The target was an XRE family transcriptional regulator from Alphaproteobacteria.

Target sequence: MKLREQVGLNIRNLRNSRGLSQEQLALAADLDRSYISEIELAKNSASIDVLERIADALEVDPKELFNERG

Starting nanobody, numbered sequentially along the chain: QVQLVESGGGLVQAEGSLRLSCLVSGDLFSTARVGWYRQAPGKQREFVARIDSKDLIIYADSVRGRFTISKDNSKKTLYLQMGSLQPEDTAVYYCRLKSSETYWGQGTQVTVSS

Computed backbone of the complex, before any changes:
Amino acid sequence: MKLREQVGLNIRNLRNSRGLSQEQLALAADLDRSYISEIELAKNSASIDVLERIADALEVDPKELFNERG
Amino acid sequence: QVQLVESGGGLVQAEGSLRLSCLVSGDLFSTARVGWYRQAPGKQREFVARIDSKDLIIYADSVRGRFTISKDNSKKTLYLQMGSLQPEDTAVYYCRLKSSETYWGQGTQVTVSS
Repeated sequence: MKLREQVGLNIRNLRNSRGLSQEQLALAADLDRSYISEIELAKNSASIDVLERIADALEVDPKELFNERG
Repeated sequence: QVQLVESGGGLVQAEGSLRLSCLVSGDLFSTARVGWYRQAPGKQREFVARIDSKDLIIYADSVRGRFTISKDNSKKTLYLQMGSLQPEDTAVYYCRLKSSETYWGQGTQVTVSS
């Protein structure tokens, strides 16, 4: 699995565990909902700063965005 | 110059309830992300509950359904109503305010006895 795909999957799984819609995560991270969708589907590559905002919004350590699928 | 002061901790029997308060000084309260975190002895500090500046609320899985976070902007106070408490909830509970910077309170001890 490519890193972009792994990060997208981790974001989706963490978002679902927090009970958030894509729109709610985007609002919490100050991003567009479509951009969250593209990141989760690995259609776009997020910058380190964007990933930090997403991790903050999800209340996780940024390293969890890179965890291997277990 | 933001200061956060937690209160309401104490000793409670399992299945009991407590309400924590966090009084916040300064002007950031209503526009900041505010939340509760906890740290048990020998463990890392973990997330409990949060309200962001647009009133979106999230909970850690372990407390969802048992704890309720709320705030009162006029009193600059954040609350955590804790119900169905278990010994595993024993920890020091910290209030956090996040804006451009992150501010922590001193913590209040919650001890749940069986």

Every structure and binding outcome here was computed, and none was measured.

## Variant 1: R50I, D52E, K54R

All three substitutions lay in CDR2. The binder's Arg50 had hydrogen-bonded to the backbone of target Asp56 and Ala57 and formed a salt bridge with Glu59. Binder Asp52 had grazed target Ala28, and binder Lys54 had rested on target Leu27.

With these changes, predicted affinity fell sharply. No reliable pose emerged, perhaps because isoleucine offered the target's carboxylate and backbone carbonyls no polar partner.

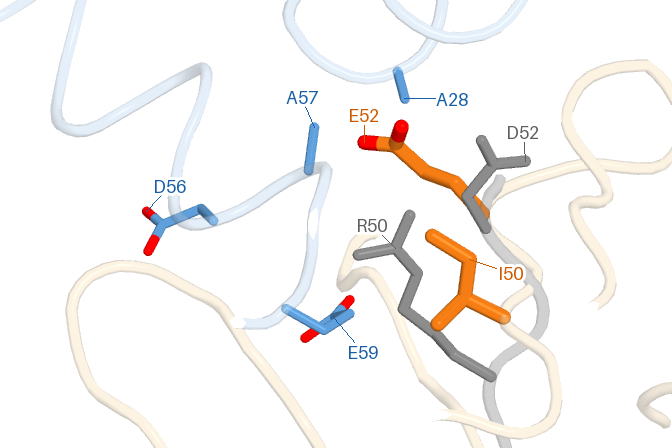
R50I and D52E near target Ala28, Asp56, Ala57 and Glu59, with old side chains gray, new ones orange and target residues blue. These views use one predicted model apiece and draw its polar contacts as dashes; the text counts only contacts that most of the models share.

## Variant 2: R33Y, L56S, K98Y

In CDR1, Arg33 had hydrogen-bonded to the backbone of target Ala28 and Asp56, and CDR3's Lys98 had paired with that aspartate's charge. Binder Leu56 had packed against target Leu20 and Gln24.

Relative to the incumbent, modelled binding deteriorated badly. The complex was uncertain, plausibly because two positive charges and a hydrophobic contact disappeared together.

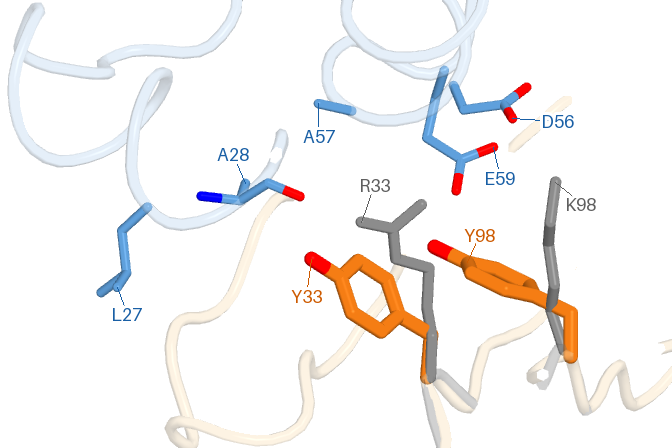
R33Y and K98Y overlaid on the earlier pose, near target Ala28, Asp56 and Glu59.

## Variant 3: R33G, D52S, I58V

Binder Arg33 and Asp52 had both reached target Ala28, while Ile58 in CDR2 had lain against target Leu20 and Glu59.

These substitutions made for a much worse predicted binder, with no dependable pose. All three shortened side chains, probably costing both hydrogen bonds and packing.

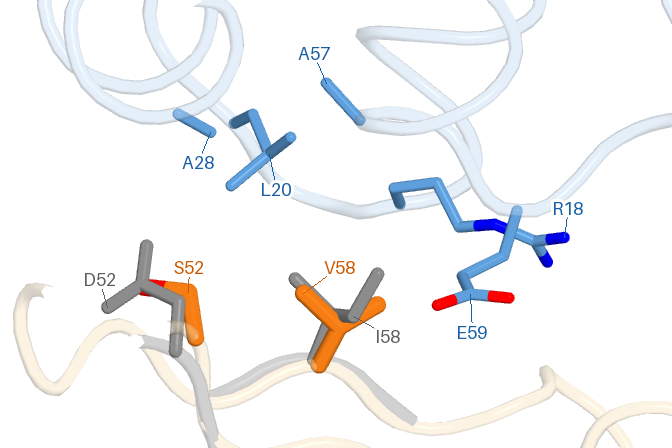
I58V and D52S overlaid on the earlier pose, near target Leu20, Ala28 and Glu59.

## Variant 4: D55G, K98N

The binder's Asp55, in CDR2, had made no lasting contact, whereas Lys98 had formed a salt bridge with target Asp56.

The computed result was a setback, and the placement was uncertain. Neutral asparagine could not replace the charge pair, though glycine might also have loosened CDR2.

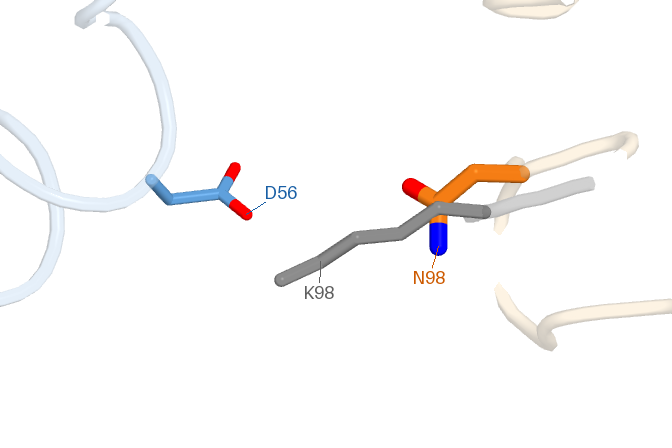
K98N beside target Asp56.

## Variant 5: K54H, T102K

Binder Lys54 had packed on target Leu27, and Thr102 in CDR3 had lacked a steady partner.

With this pair, predicted affinity rose, and the variant became the incumbent. His54 still touched Leu27, while Lys102 made no steady contact. A ring might have suited the leucine better than a flexible, charged chain, but the contacts did not explain the gain.

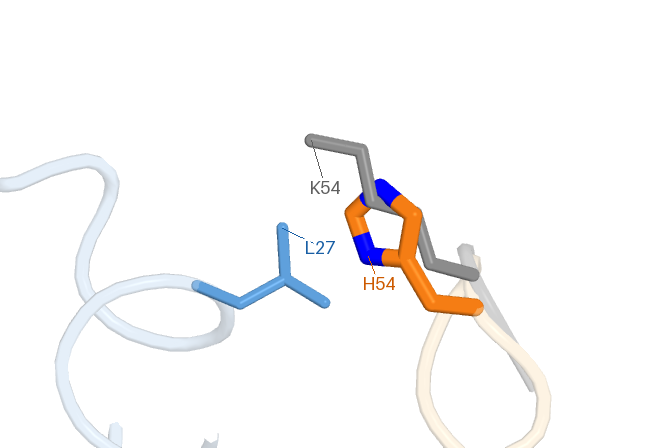
K54H beside target Leu27.

## Variant 6: D52N, L56T

Binder Asp52 had only brushed target Ala28, while binder Leu56 had covered target Leu20 and Gln24.

Against the new incumbent, modelled binding dropped steeply, and no convincing complex formed. Threonine was probably too small and polar for this patch, although losing Asp52's charge might also have mattered.

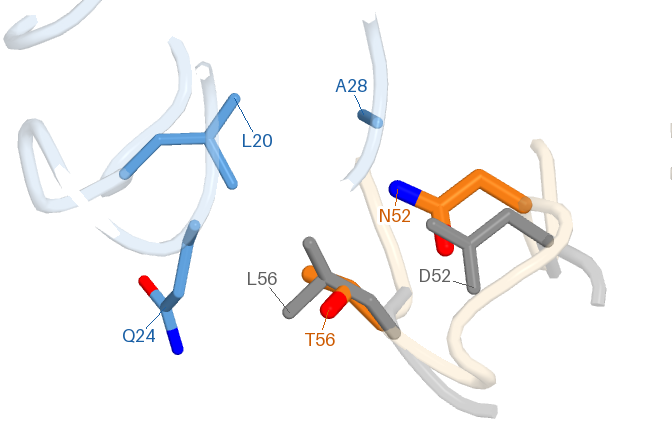
L56T and D52N overlaid on the earlier pose, near target Leu20, Gln24 and Ala28.

## Variant 7: I58W, Y59W, R96H

In the incumbent, Ile58 had packed against target Arg18, Leu20 and Glu59, and neighbouring Tyr59 had skimmed that arginine. CDR3's Arg96 had formed a salt bridge with target Glu59.

The trio made for a far weaker binder in the prediction, without a trustworthy pose. Two tryptophans might have crowded the surface, and mostly neutral histidine was a poor partner for glutamate.

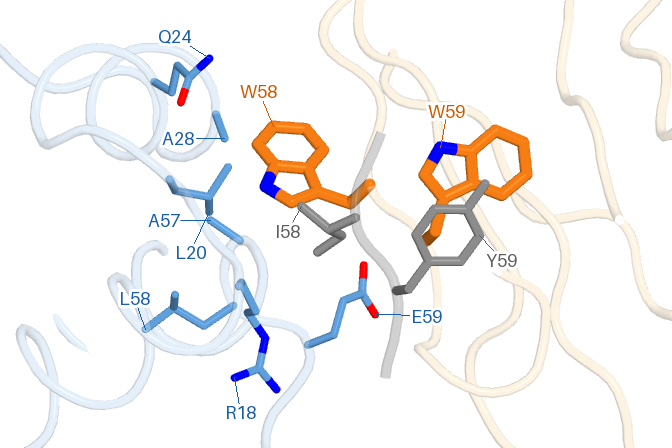
I58W and Y59W near target Arg18, Leu20 and Glu59.

## Variant 8: R33F, I58F, K98R

Binder Arg33 and Lys98 had both formed salt bridges with target Asp56 in the incumbent, while Ile58 had sat against target Leu20 and its neighbours.

The computed outcome was a major setback, with the pose unresolved. Arg98 preserved a charge, but Phe33 removed one, and Phe58 might have been too broad for isoleucine's place.

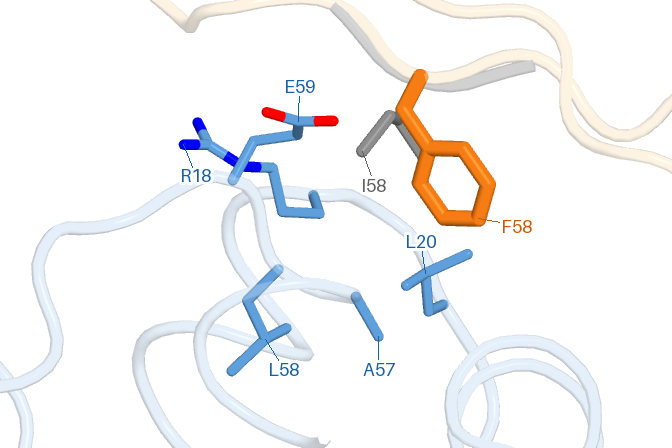
I58F overlaid on the earlier pose, near target Arg18, Leu20 and Glu59.

## Variant 9: D52V, I58G, R96S

Binder Ile58 and Arg96 had both engaged target Glu59, through packing and charge respectively. Binder Asp52 had lain at the edge of target Ala28.

Once these were replaced, expected affinity plunged and no pose was credible. Glycine and serine probably left the glutamate with too little support.

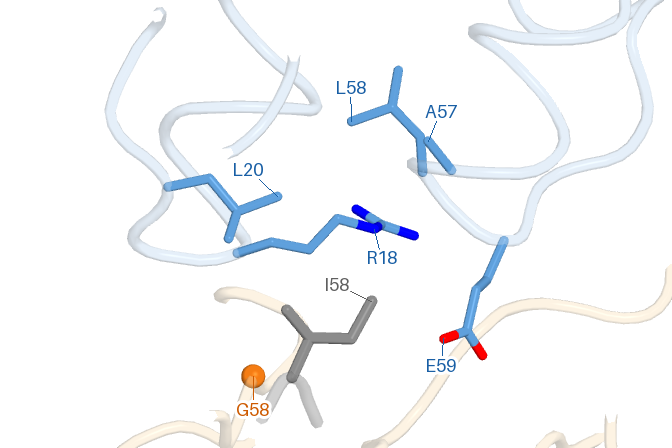
I58G near target Arg18, Leu20 and Glu59.

## Variant 10: R50Y, Y59T, K98R

Binder Arg50 had bound target Glu59 and the nearby backbone, and Lys98 had paired with target Asp56. Binder Tyr59 had lightly touched target Arg18.

Compared with the incumbent, predicted binding worsened greatly, and the docking was uncertain. A rigid, neutral ring at position 50 might have fitted poorly beside the glutamate, though the other substitutions could also have contributed.

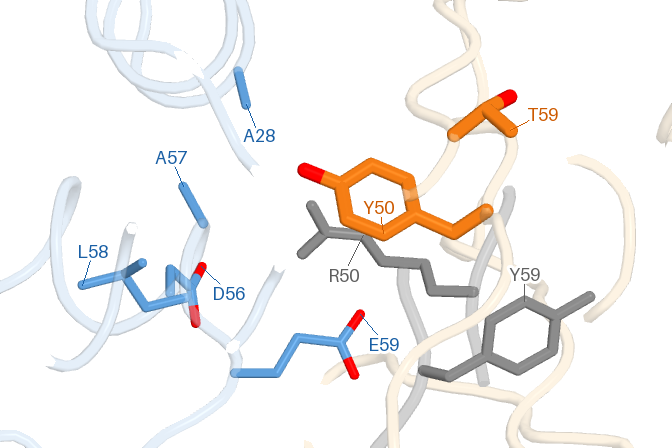
R50Y and Y59T, with target Asp56, Ala57 and Glu59.

## Variant 11: R33K, L56H, I58D

Binder Arg33 had bridged target Ala28 and Asp56, while binder Leu56 and Ile58 had shared target Leu20.

This combination gave a much poorer modelled binder that found no settled pose. Lysine kept the positive charge, so suspicion fell on the polar replacements around Leu20, especially an aspartate that could repel target Glu59.

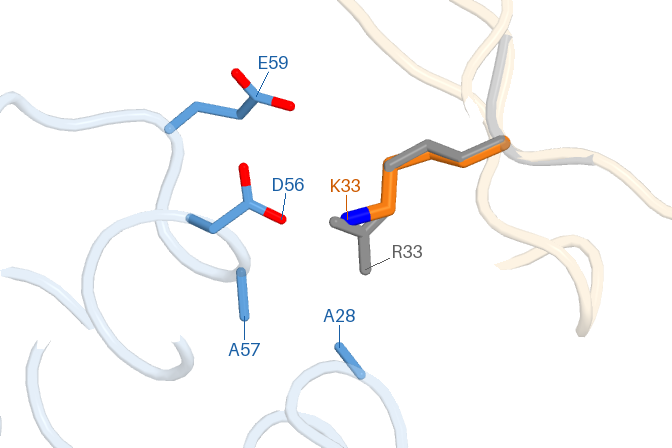
R33K overlaid on the earlier pose, near target Ala28, Asp56 and Glu59.

## Variant 12: R33K, L56I, Y59F

Binder Arg33 had held the target's Ala28 backbone and Asp56 side chain. Binder Leu56 had touched target Leu20 and Gln24, and Tyr59 had barely reached target Arg18.

The prediction was an improvement, making this variant the incumbent. Lys33 gave up the salt bridge but kept the Ala28 hydrogen bond and added packing there. Ile56 lay against Gln24 and Leu27, and Phe59's backbone hydrogen-bonded to Arg18. Framework Tyr37 stopped packing on target Glu59. A closer fit along the target's helix might have outweighed the losses. The result also suggested that R33K alone had not caused the previous variant's decline.

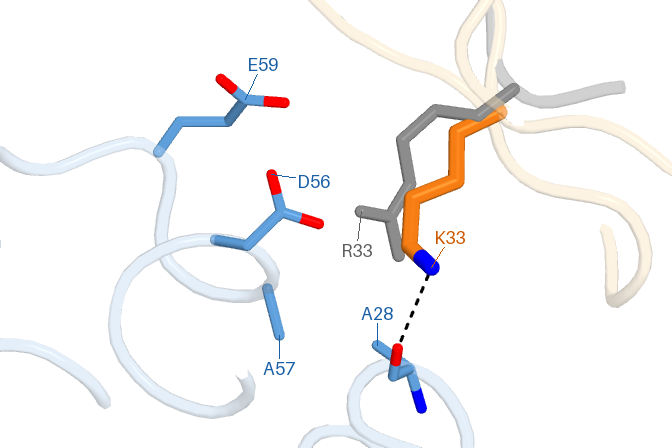
R33K near target Ala28, Asp56 and Glu59.

## Variant 13: I56V, F59L, R96V

Binder Ile56 had packed on target Gln24 and Leu27, Phe59 had bonded through its backbone to target Arg18, and Arg96 had paired with target Glu59.

With these substitutions, computed affinity fell far below the incumbent's. No reliable complex remained, probably reflecting a lost salt bridge together with thinner packing.

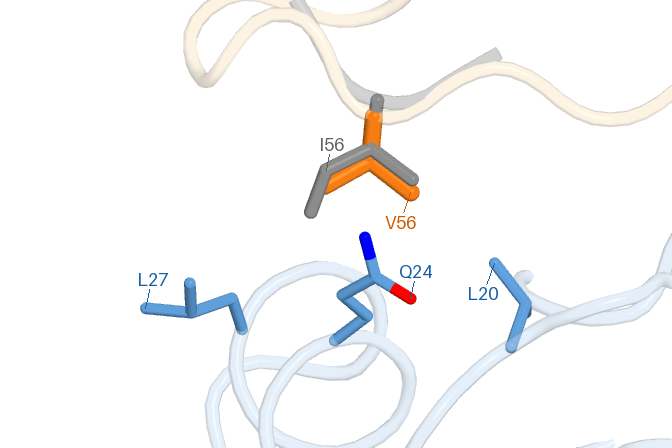
I56V near target Leu20, Gln24 and Leu27.

## Variant 14: I56L, K98T

Binder Ile56 had rested on target Gln24 and Leu27, and Lys98 had supplied the remaining salt bridge to target Asp56.

Relative to the incumbent, predicted binding deteriorated severely. The restored leucine returned to Leu20 and Gln24, while Thr98 had no steady partner. Binder Lys33 and Arg50 also lost their packing on target Ala28 and Ala57, respectively. Since leucine had served in earlier incumbents, the missing charge was the likelier cause.

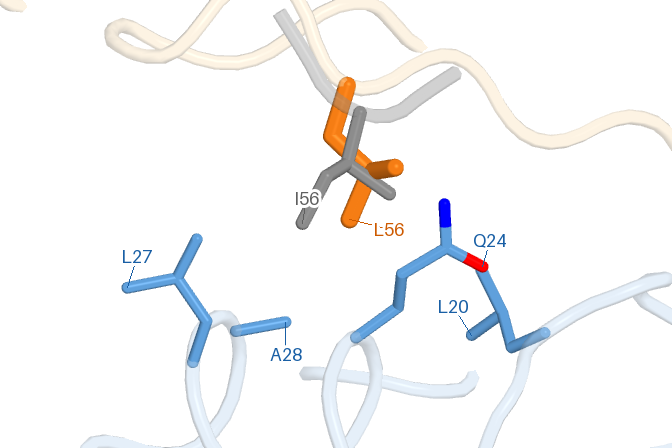
I56L near target Leu20, Gln24 and Leu27.

## Variant 15: I56V, F59E, K98Y

Binder Ile56, Phe59 and Lys98 had contacted target Leu27, Arg18 and Asp56, respectively, with the isoleucine also touching Gln24.

The changes made for a far worse predicted binder with an ill-defined pose. Removing a positive charge and adding a negative one probably suited this acidic site poorly.

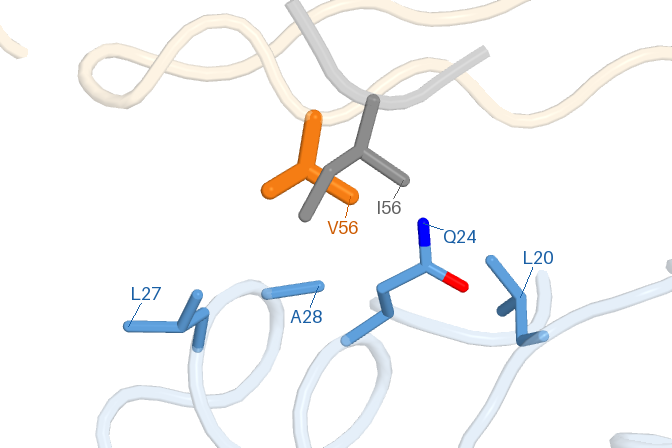
I56V near target Gln24, Leu27 and Ala28.

## Variant 16: R50K, R96K

Both binder arginines had formed salt bridges with target Glu59, and Arg50 had also bound the backbone of target Asp56 and Ala57.

The modelled result was a large setback. Lys50 kept the salt bridge and hydrogen bonds, but Lys96 made no steady contact. Binder Lys33 let go of target Ala28, although Tyr37 regained packing on Glu59. Position 96 apparently needed arginine's reach or its broad, hydrogen-bonding tip as well as its charge.

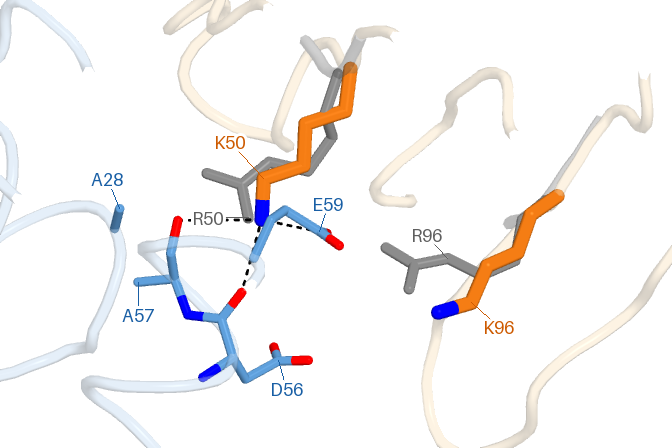
R50K and R96K near target Asp56, Ala57 and Glu59.

## Variant 17: K33R, R50S, S100G

Binder Lys33 had touched target Ala28, and Arg50 had spanned target Asp56, Ala57 and Glu59. Ser100 in CDR3 had made no lasting contact.

With all three substituted, predicted affinity rose, and the variant became the incumbent. Ser50 hydrogen-bonded to Glu59 and packed against it. Arg33 now formed a salt bridge with that glutamate, packed on Asp56 and bonded to its backbone, while Gly100 had no steady contact. The small serine plausibly made room for Arg33 to take over much of Arg50's role.

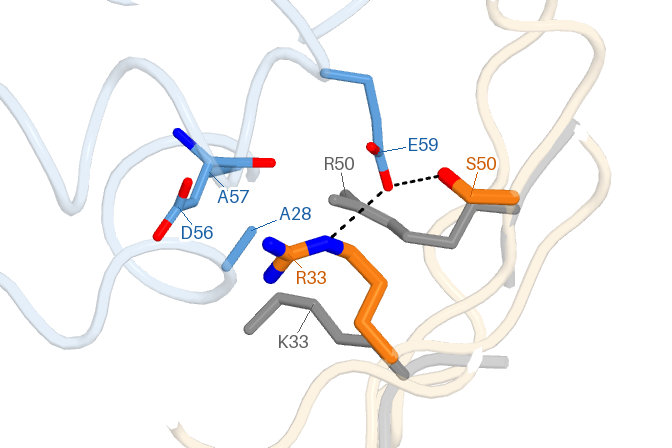
R50S and K33R near target Ala28, Asp56, Ala57 and Glu59.

## Variant 18: T31S, S50R, H54R

Binder Thr31, in CDR1, had lacked a steady partner. Ser50 had hydrogen-bonded to target Glu59, and His54 had rested on target Leu27.

Against the incumbent, modelled binding declined. Arg50 paired with Glu59 and bonded to the target's Ala57 backbone, Arg33 gained a salt bridge with target Asp56, Arg54 stayed on Leu27, and Ser31 made no steady contact. However, binder Ile56 lost target Leu27, and binder Ile58 lost target Leu58. The extra charge pairs might have come at the expense of close hydrophobic packing.

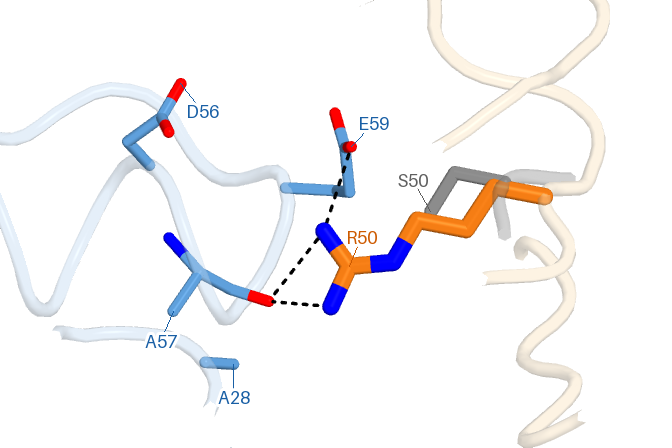
S50R near target Asp56, Ala57 and Glu59.

## Variant 19: R33H, I58T

Binder Arg33 had linked target Asp56 and Glu59, while Ile58 had nestled among target Arg18, Leu20, Leu58 and Glu59.

The pair made for a much worse predicted binder, with no dependable pose. Histidine probably lacked the necessary reach and charge, and threonine put a hydroxyl into a largely hydrophobic contact.

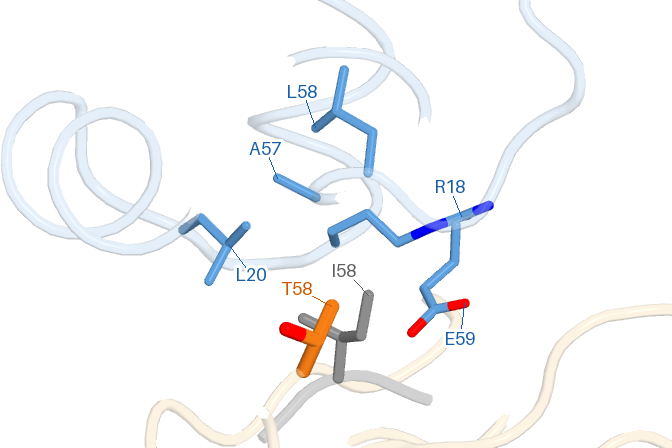
I58T near target Arg18, Leu20, Leu58 and Glu59.

## The final design

Variant 17 was the best overall, carrying R50S, K54H, L56I, Y59F, S100G and T102K, with Arg33 restored. It was predicted to bind far better than the starting nanobody, though confidence in its interface was only moderate.

Final sequence: QVQLVESGGGLVQAEGSLRLSCLVSGDLFSTARVGWYRQAPGKQREFVASIDSHDIIIFADSVRGRFTISKDNSKKTLYLQMGSLQPEDTAVYYCRLKSGEKYWGQGTQVTVSS

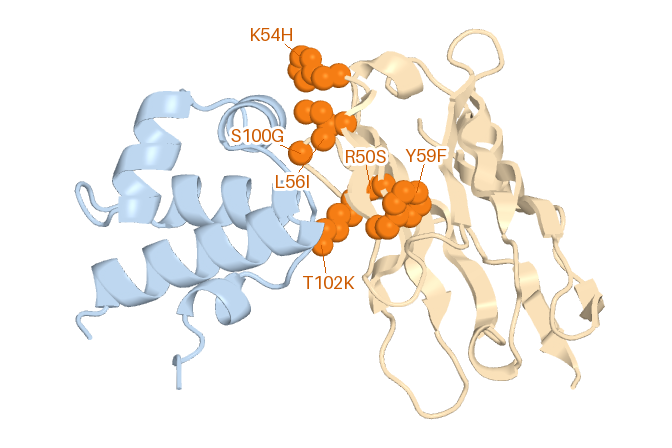
The final complex, with the target pale blue, the binder pale orange and side chains that differ from the start as orange spheres.

The predictions favored positive charges and hydrogen-bond donors around the target's two acidic residues. Target Glu59 was the hub, pairing with binder Arg33 and Arg96 and hydrogen-bonding to Tyr37 and Ser50. Target Asp56 paired with binder Lys98. Small, polar Ser50 alongside Arg33 was the preferred arrangement.

Beside this network, the predictions favored compact hydrophobic side chains: binder Ile58 against target Leu20 and Leu58, and binder Ile56 along target Gln24, Leu27 and Ala28, with His54 also on Leu27. From the framework, Phe47 packed on target Arg18 and Glu59, and Arg64 bonded to the target's Ser17 backbone.

Every variant that replaced binder Asp52, Ile58, Arg96 or Lys98 was predicted to bind worse, even with similar residues, as were those with an uncharged residue at 33 or a small or polar one at 56. Because substitutions always came in groups, individual blame remained uncertain. The modelled pattern nevertheless argued for keeping those charges, avoiding acids near target Glu59, and not trading close packing for extra salt bridges.